Side-chain replacements in a nanobody designed against a DUF3841 protein

The target was a DUF3841 domain-containing protein from Lachnospiraceae.

Target sequence: MKVWTLITRETLRLLQEGIPYYGDKKICPVVDFPYTPGGYSLLVNKMMQTIGFPPDPSAAPIWGYYLYGGENNIPENLDFDNFPEEASVCLTLEVPDRKLLLSDSLMWDSISLGEYIPHGDTPEELDSDYEAYRNADAAKQAFMRVLSWHQVFNIIHSDYVYVHFWEIRKEMIREVLFL

Starting nanobody, numbered sequentially along its chain: QVQLVESGGGLVQPGGSLRLSCAASGSIFSIKIMGWYRQAPGKQRELVAHIPGLGRTNYADSVKGRFTISRDNAKNTVYLQMNSLKPEDTAVYYCNEIRFYGPFGPLSGEGAYESWGQGTQVTVSS

Predicted complex (target, then binder):
């Protein structure tokens, strides 16, 4: 599967020397944001269930794009504001499908805010489902939120699709674009 | 970088209405979390409302039922309709865009950034 992600120039240098990249543990969910989302555990658990255990004890989830605006290509006007400034190298990768987990990029925003993701295929169904959530008590709402977040792995209607994987090896690199 | 321009503030009587607008440029608006915050003199900036890319809204308890946030993705614009205004709604209102880095937003110290407009004054006075 063709996917793309941003990395640092240092990471590229290490990859070219044959050192695999296993993500950056300092991106772990020790952050100053006032609401720590459950998104890290949700993703790691789903990755282990679908694509297997991390290949190295140091590994953290790596993320990138499969689809951006419905297209499997790097966008022409490269809107990378979702990546840190230090991530100045865009890699196009060929990764075996069995090593990739896909997710809806827009639903992650709701998870990061600790918000409910309504269920439904139509505006009317979404509104009805949200009303049921809004009318539930606080304890039920908390449970409903966590369950609703599993929808993030349903990409059937998604034009913005993330990929999640454990490692980058230099043999996966197909294109290097310096930003 | 996204640029945010607010408009529609002003002086209104208690019980009156205003509609704030925030025009965004320079990014893919339909996938961004947009919001309104306000800051009264001597107080911290507080959330008023936000709207994720999927169009679901969230409101502060103090404005529920009186304020409505909406977005027009074709115009890259977010709105705040403010009804039944009270003197305690007097503040500078700021539009913002919230950006999370990947699926883990606040996972790094740089994992969440906010872009802010210049603000628009809303004054509710008799």

All structures and effects on binding described here were computed, and none was measured in an experiment.

1. Pro52→Thr, in the binder's CDR2, gave a mutant predicted to bind more tightly than the starting design, and it became the reference, the best design so far. The proline had only grazed target Glu115, and the threonine made no lasting contact, while binder Arg56 lost its salt bridge to target Asp127. The contacts did not explain the gain, although removing proline's backbone constraint may have let the loop settle better.

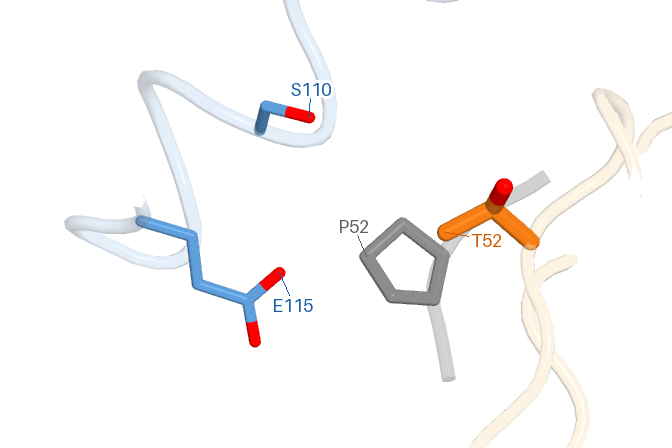
Pro52→Thr is shown with target Ser110 and Glu115, with the old side chain in gray, the new one in orange and target residues in blue. Each close-up shows one of several predicted models, with close polar atoms joined by dashes; a bond that most other predictions lack is treated as absent in the text.

2. Pro103→Trp and Pro106→Ile, both in CDR3, were predicted to destabilize the complex severely and were discarded. In the reference, Pro103 lay in an aromatic pocket formed by target Trp63, Trp108, Tyr162 and His164, and Pro106 rested on target Tyr35. The mutant could not be placed reliably, so its contacts were unknown. Tryptophan may have been too large for the pocket, or losing two prolines may have loosened the loop.

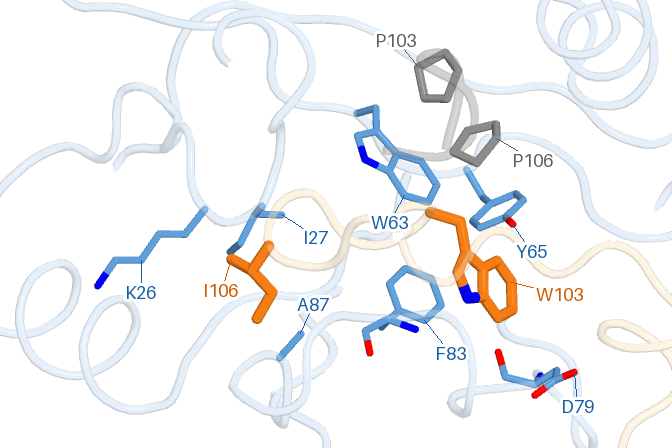
Pro103→Trp and Pro106→Ile are overlaid on the reference pose, with target residues including Trp63, Tyr65 and Phe83.

3. Arg56→Phe in CDR2 and Ser108→Thr in CDR3 were together predicted to be helpful, and both were kept. Arg56 had merely brushed target Tyr116, Pro118 and Tyr130, whereas the phenylalanine settled against Pro118, and binder Asn58 gained packing against target Glu115. Aromatic rings pair well with proline rings, and binder position 108 had no persistent contact before or after, so Phe56 was the likelier contributor.

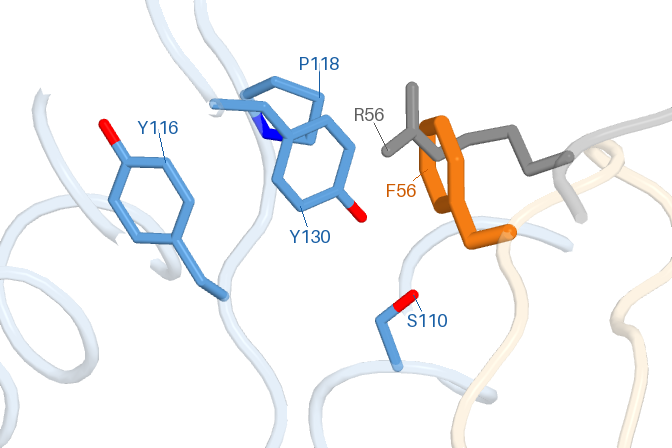
Arg56→Phe is shown with target Ser110, Tyr116, Pro118 and Tyr130.

4. With Ile31→Lys in CDR1, the nanobody was predicted to bind more weakly, so isoleucine stayed. Ile31 had touched both Leu106 and Tyr160 of the target, but lysine kept only Leu106. Binder Ile28 moved from target Tyr68 to Tyr160, and binder Leu54 lost target Leu106 and Met107. A long, charged side chain probably disturbed this largely nonpolar patch.

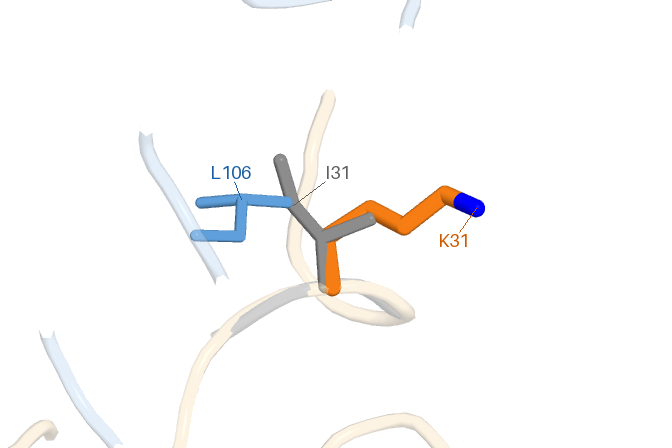
Ile31→Lys is shown with target Leu106, the earlier binder overlaid on the mutant's pose.

5. The CDR3 pair Tyr101→Leu and Pro106→Val was predicted to stabilize the complex and entered the reference. Leucine retained the tyrosine's packing against target Ile27, Phe83 and Pro84, though not Asn82, and valine gave up the proline's contact with target Phe33. Two hydrogen bonds appeared from the binder's backbone, joining Gly102 to the backbone of target Asn82 and Gly105 to target Ser112. The replacements may jointly have let the main chain sit more snugly.

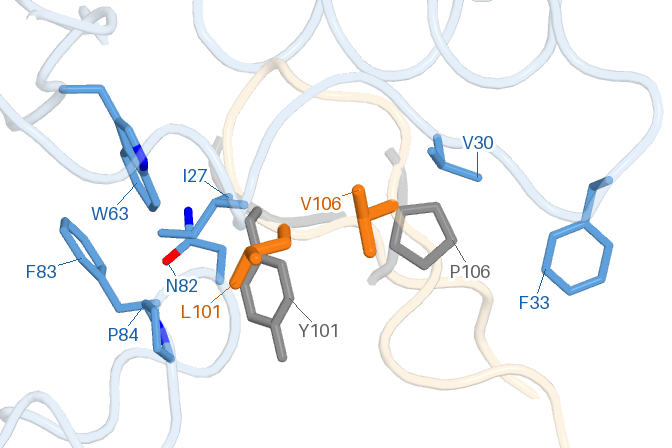
Tyr101→Leu and Pro106→Val are shown with target residues including Ile27, Phe33, Asn82, Phe83 and Pro84.

6. Phe56→Gly in CDR2 with Pro103→Glu in CDR3 was predicted to be very harmful, and the reference stood. No dependable arrangement of the complex emerged. Glycine removed the ring that had rested on target Pro118, and glutamate brought a charge to the position surrounded by target Trp63, Trp108, Tyr162 and His164. Burying a carboxylate there would probably be costly, but the two effects could not be separated.

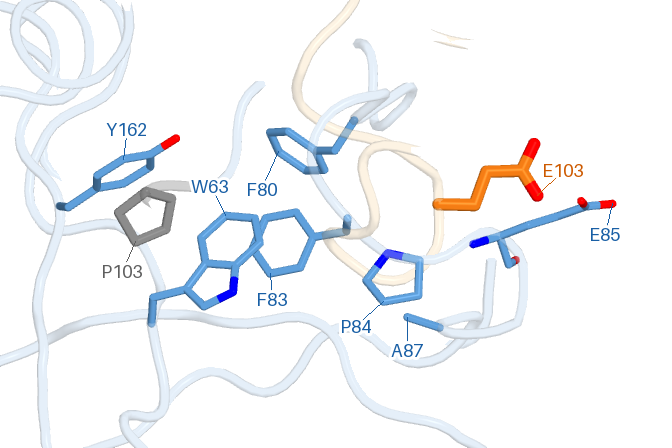
Pro103→Glu is overlaid on the reference pose, with target residues including Trp63, Phe83 and Tyr162.

7. The mutant carrying Ile28→Asp in CDR1 and Tyr113→Lys in CDR3 was predicted to bind more tightly and became the reference. Aspartate preserved the packing against target Tyr68 and added a hydrogen bond to it. Lysine reached target Asn82, where the tyrosine had lacked a regular partner. The binder also shifted: its Phe100 and Phe104 gained target Asp109 and Gly39, respectively, while its Arg99 and Leu101 lost target Asp81 and Ile27. Binder Glu97 moved away from target Asp81 as well, so reduced charge repulsion may have contributed.

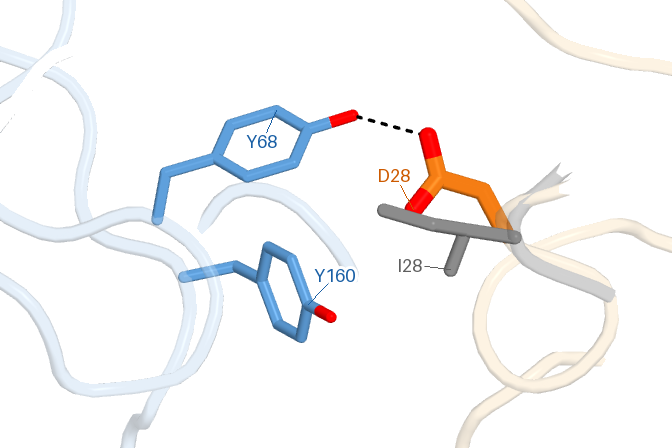
Ile28→Asp is shown with target Tyr68 and Tyr160.

8. Asp28→Glu and Ile33→Val in CDR1, with Gly105→Ala and Val106→Pro in CDR3, were predicted to stabilize the complex, and all four were carried forward. The longer glutamate kept target Tyr68 and also hydrogen-bonded to target Asn82. Val33 covered target Asp109 and Leu113 as isoleucine had, Ala105 still only skimmed target Ser112, and the restored Pro106 lacked valine's contact with target Phe33. New hydrogen bonds linked binder Ser27 to target Asp79 and the backbone of binder Thr57 to target Tyr130. This wider polar network plausibly helped, though no replacement was tested alone.

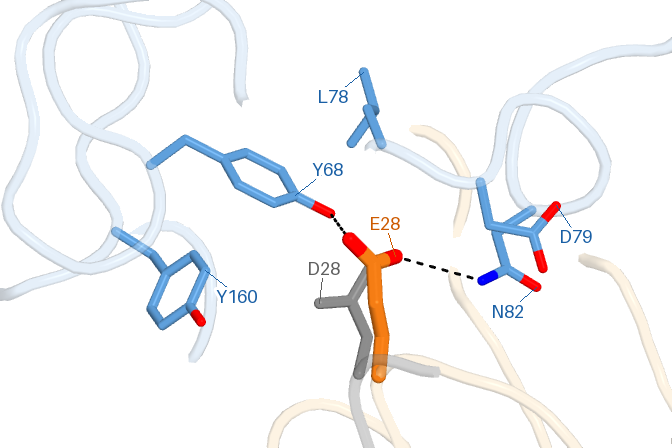
Asp28→Glu is shown with target Tyr68, Leu78, Asp79, Asn82 and Tyr160.

9. Phe104→Gln and Ala105→Val, neighbours in CDR3, were predicted to be harmless but no better, and were not adopted. Phenylalanine had spanned Gly39, Tyr40 and Leu43 on a target helix, whereas glutamine touched only Tyr40. Valine also met that tyrosine, in place of alanine's faint contact with target Ser112. Packing gained at one position may have offset packing lost at the other.

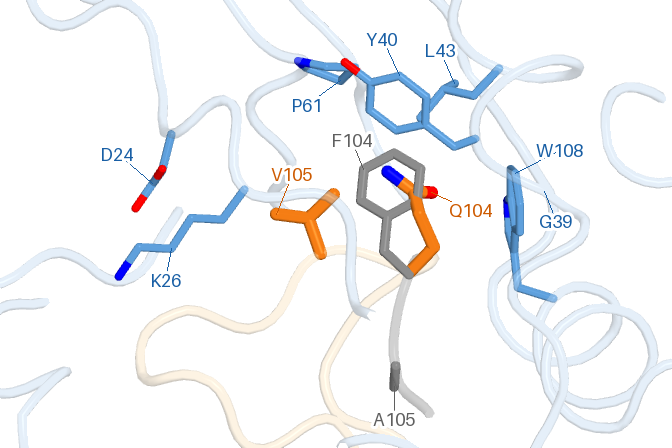
Phe104→Gln and Ala105→Val are shown with target residues including Gly39, Tyr40 and Leu43.

10. Ser27→Thr in CDR1 and Thr57→His in CDR2 left predicted binding about the same, and the reference was retained. Thr27 lost the serine's hydrogen bond and packing with target Asp79. His57 kept the backbone hydrogen bond to target Tyr130, which needs no particular side chain, and added packing against that residue. Either the loss and gain cancelled, or neither mattered much.

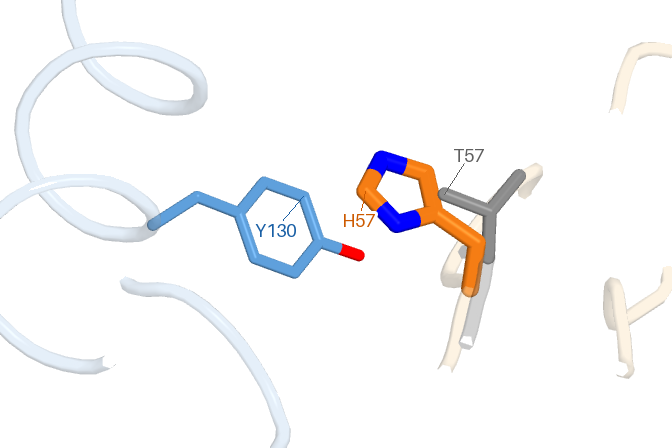
Thr57→His is shown with target Tyr130.

11. Thr52→Ser in CDR2 was predicted to be harmless, with no gain to carry forward. Removing the methyl group ended glancing contacts with target Ser110 and Leu113. Elsewhere, binder Lys64 met target Arg134, while the hydrogen bonds from binder Ser27 to target Asp79 and from binder Glu28 to target Asn82 disappeared. The unchanged outcome suggested that neither bond was essential.

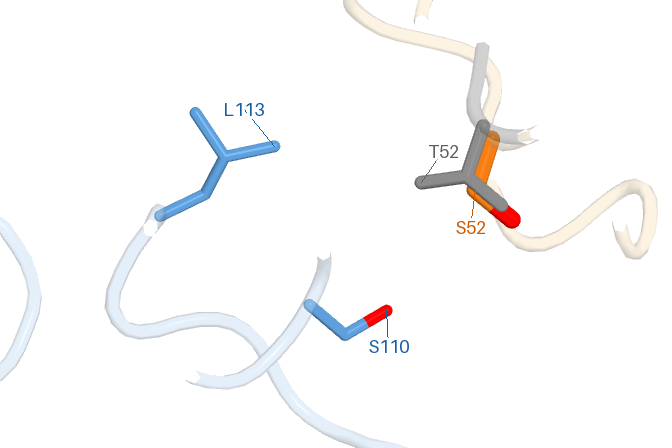
Thr52→Ser is shown with target Ser110 and Leu113.

12. Leu101→Tyr and Lys113→Tyr, which restored two starting CDR3 residues, were predicted to destabilize the complex and were dropped. Leucine had contacted target Asn82, Phe83 and Pro84, but tyrosine held only Pro84. Binder Tyr113 lost the lysine's hydrogen bonds to the backbone of target Asp81 and Phe83. As the binder moved, its Glu28 traded hydrogen bonds with target Tyr68 and Asn82 for one with Tyr160. A regained salt bridge from binder Arg99 to target Asp81 apparently could not make up for the poorer fit along this target loop.

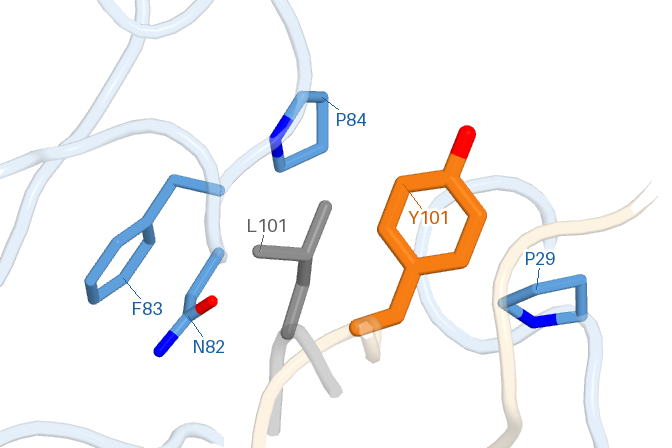
Leu101→Tyr is shown with target Pro29, Asn82, Phe83 and Pro84.

13. With Val33→Thr in CDR1 and Leu101→Pro in CDR3, the mutant was predicted to bind far more weakly and was set aside. Threonine exchanged packing against target Asp109 and Leu113 for a hydrogen bond to Asp109. Proline left target Asn82, Phe83 and Pro84 for Phe33 as the binder repositioned, and binder Ser27, Glu28 and Arg99 each lost a hydrogen bond. Proline may have bent CDR3 unfavorably, although lost nonpolar contact at binder position 33 could also have mattered.

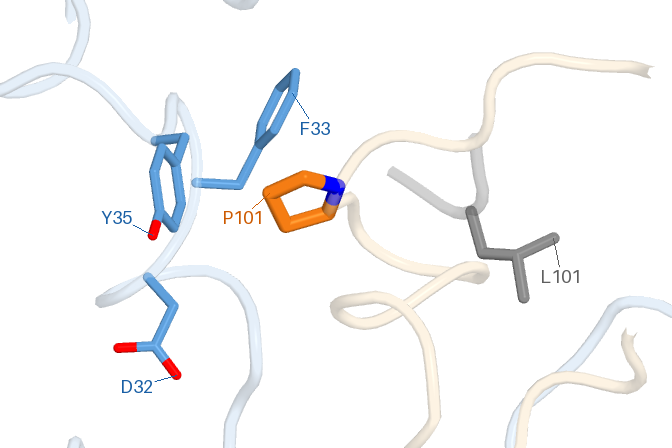
Leu101→Pro is shown with target Asp32, Phe33 and Tyr35, the earlier binder overlaid on the mutant's pose.

14. Ile31→Asp in CDR1 with Pro103→Trp in CDR3 was predicted to be harmful, and neither was kept. Aspartate lost target Leu106, retained Tyr160 and hydrogen-bonded to Tyr68. Of the target's aromatic pocket, tryptophan kept only Trp63, reaching Leu6 instead of the rest. The binder shifted, and its Ser27 and Glu28 lost their hydrogen bonds to target Asp79, Tyr68 and Asn82. As in mutant 2, a poor fit of tryptophan was plausible but was not isolated.

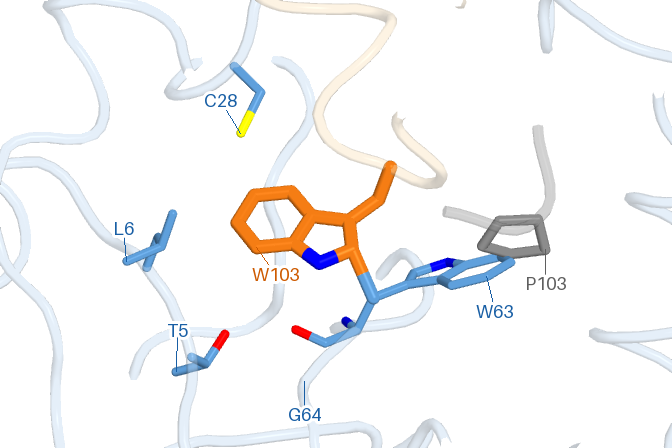
Pro103→Trp is shown with target residues including Leu6, Cys28 and Trp63, the earlier binder overlaid on the mutant's pose.

15. The CDR1 mutant Ile31→Thr was predicted to bind about as tightly as the reference, which stayed in place. Threonine kept target Tyr160 but lost Leu106, while binder Glu28 and Arg99 gained hydrogen bonds to the target backbone at Asp79 and Asn82, respectively. Compared with lysine in mutant 4, this suggested that the site accepted a small, neutral, branched side chain more readily than a charged one.

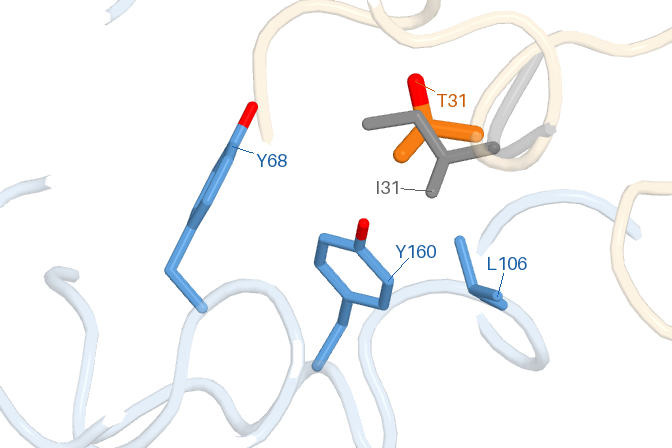
Ile31→Thr is shown with target Tyr68, Leu106 and Tyr160.

16. Val33→Trp in CDR1 and Asn58→Ser in CDR2 were predicted to destabilize the complex greatly and were rejected. Tryptophan added target Ser110 and Glu115 to valine's partners, Asp109 and Leu113. Serine hydrogen-bonded to target Tyr130 instead of Glu115, and binder His50 lost its bond to that glutamate too. Binder Phe56 lost target Ile117, and binder Thr57 lost its backbone bond to target Tyr130. The bulky ring may have displaced CDR2, compounding the loss of the asparagine.

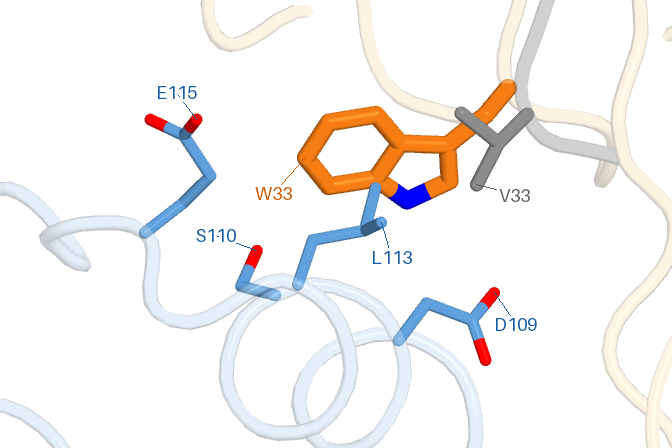
Val33→Trp is shown with target Asp109, Ser110, Leu113 and Glu115.

The best design overall was mutant 8, which had a confidently modelled interface and was predicted to bind far more tightly than the start. It carried Ile28→Glu, Ile33→Val, Pro52→Thr, Arg56→Phe, Tyr101→Leu, Gly105→Ala, Ser108→Thr and Tyr113→Lys, with position 106 back at its original proline.

Final sequence: QVQLVESGGGLVQPGGSLRLSCAASGSEFSIKVMGWYRQAPGKQRELVAHITGLGFTNYADSVKGRFTISRDNAKNTVYLQMNSLKPEDTAVYYCNEIRFLGPFAPLTGEGAKESWGQGTQVTVSS

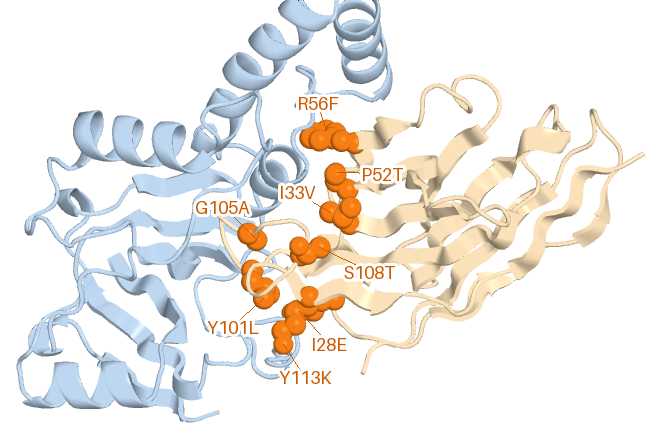
The whole final complex is shown with the target in pale blue, the binder in pale orange and the side chains that differ from the start as orange spheres.

Against this target, the predictions favored a nonpolar core in the binder's CDR3: compact Pro103 in the aromatic pocket, Leu101 against target Phe83 and Pro84, and Phe100 on the helix bearing target Leu113. Binder Phe104 covered target Tyr40 and Leu43, though glutamine was tolerated there alongside Val105. In CDR1, the preference was for modest, uncharged, branched side chains, with isoleucine or threonine at 31 and valine or isoleucine at 33.

Around that core, the favored binder offered an acidic residue at 28 to target Tyr68, Arg99 to target Tyr65 and Tyr68, and Lys113 to the target backbone at Asp81 and Phe83. Its CDR2 had a small hydroxyl-bearing residue at 52, Phe56 against target Pro118, and His50 and Asn58 hydrogen-bonded to target Glu115. The predictions disfavored lysine at binder position 31. On the less certain evidence of paired replacements, they also argued against aspartate at 31, tryptophan or glutamate at 103, tryptophan at 33, and proline or tyrosine at 101.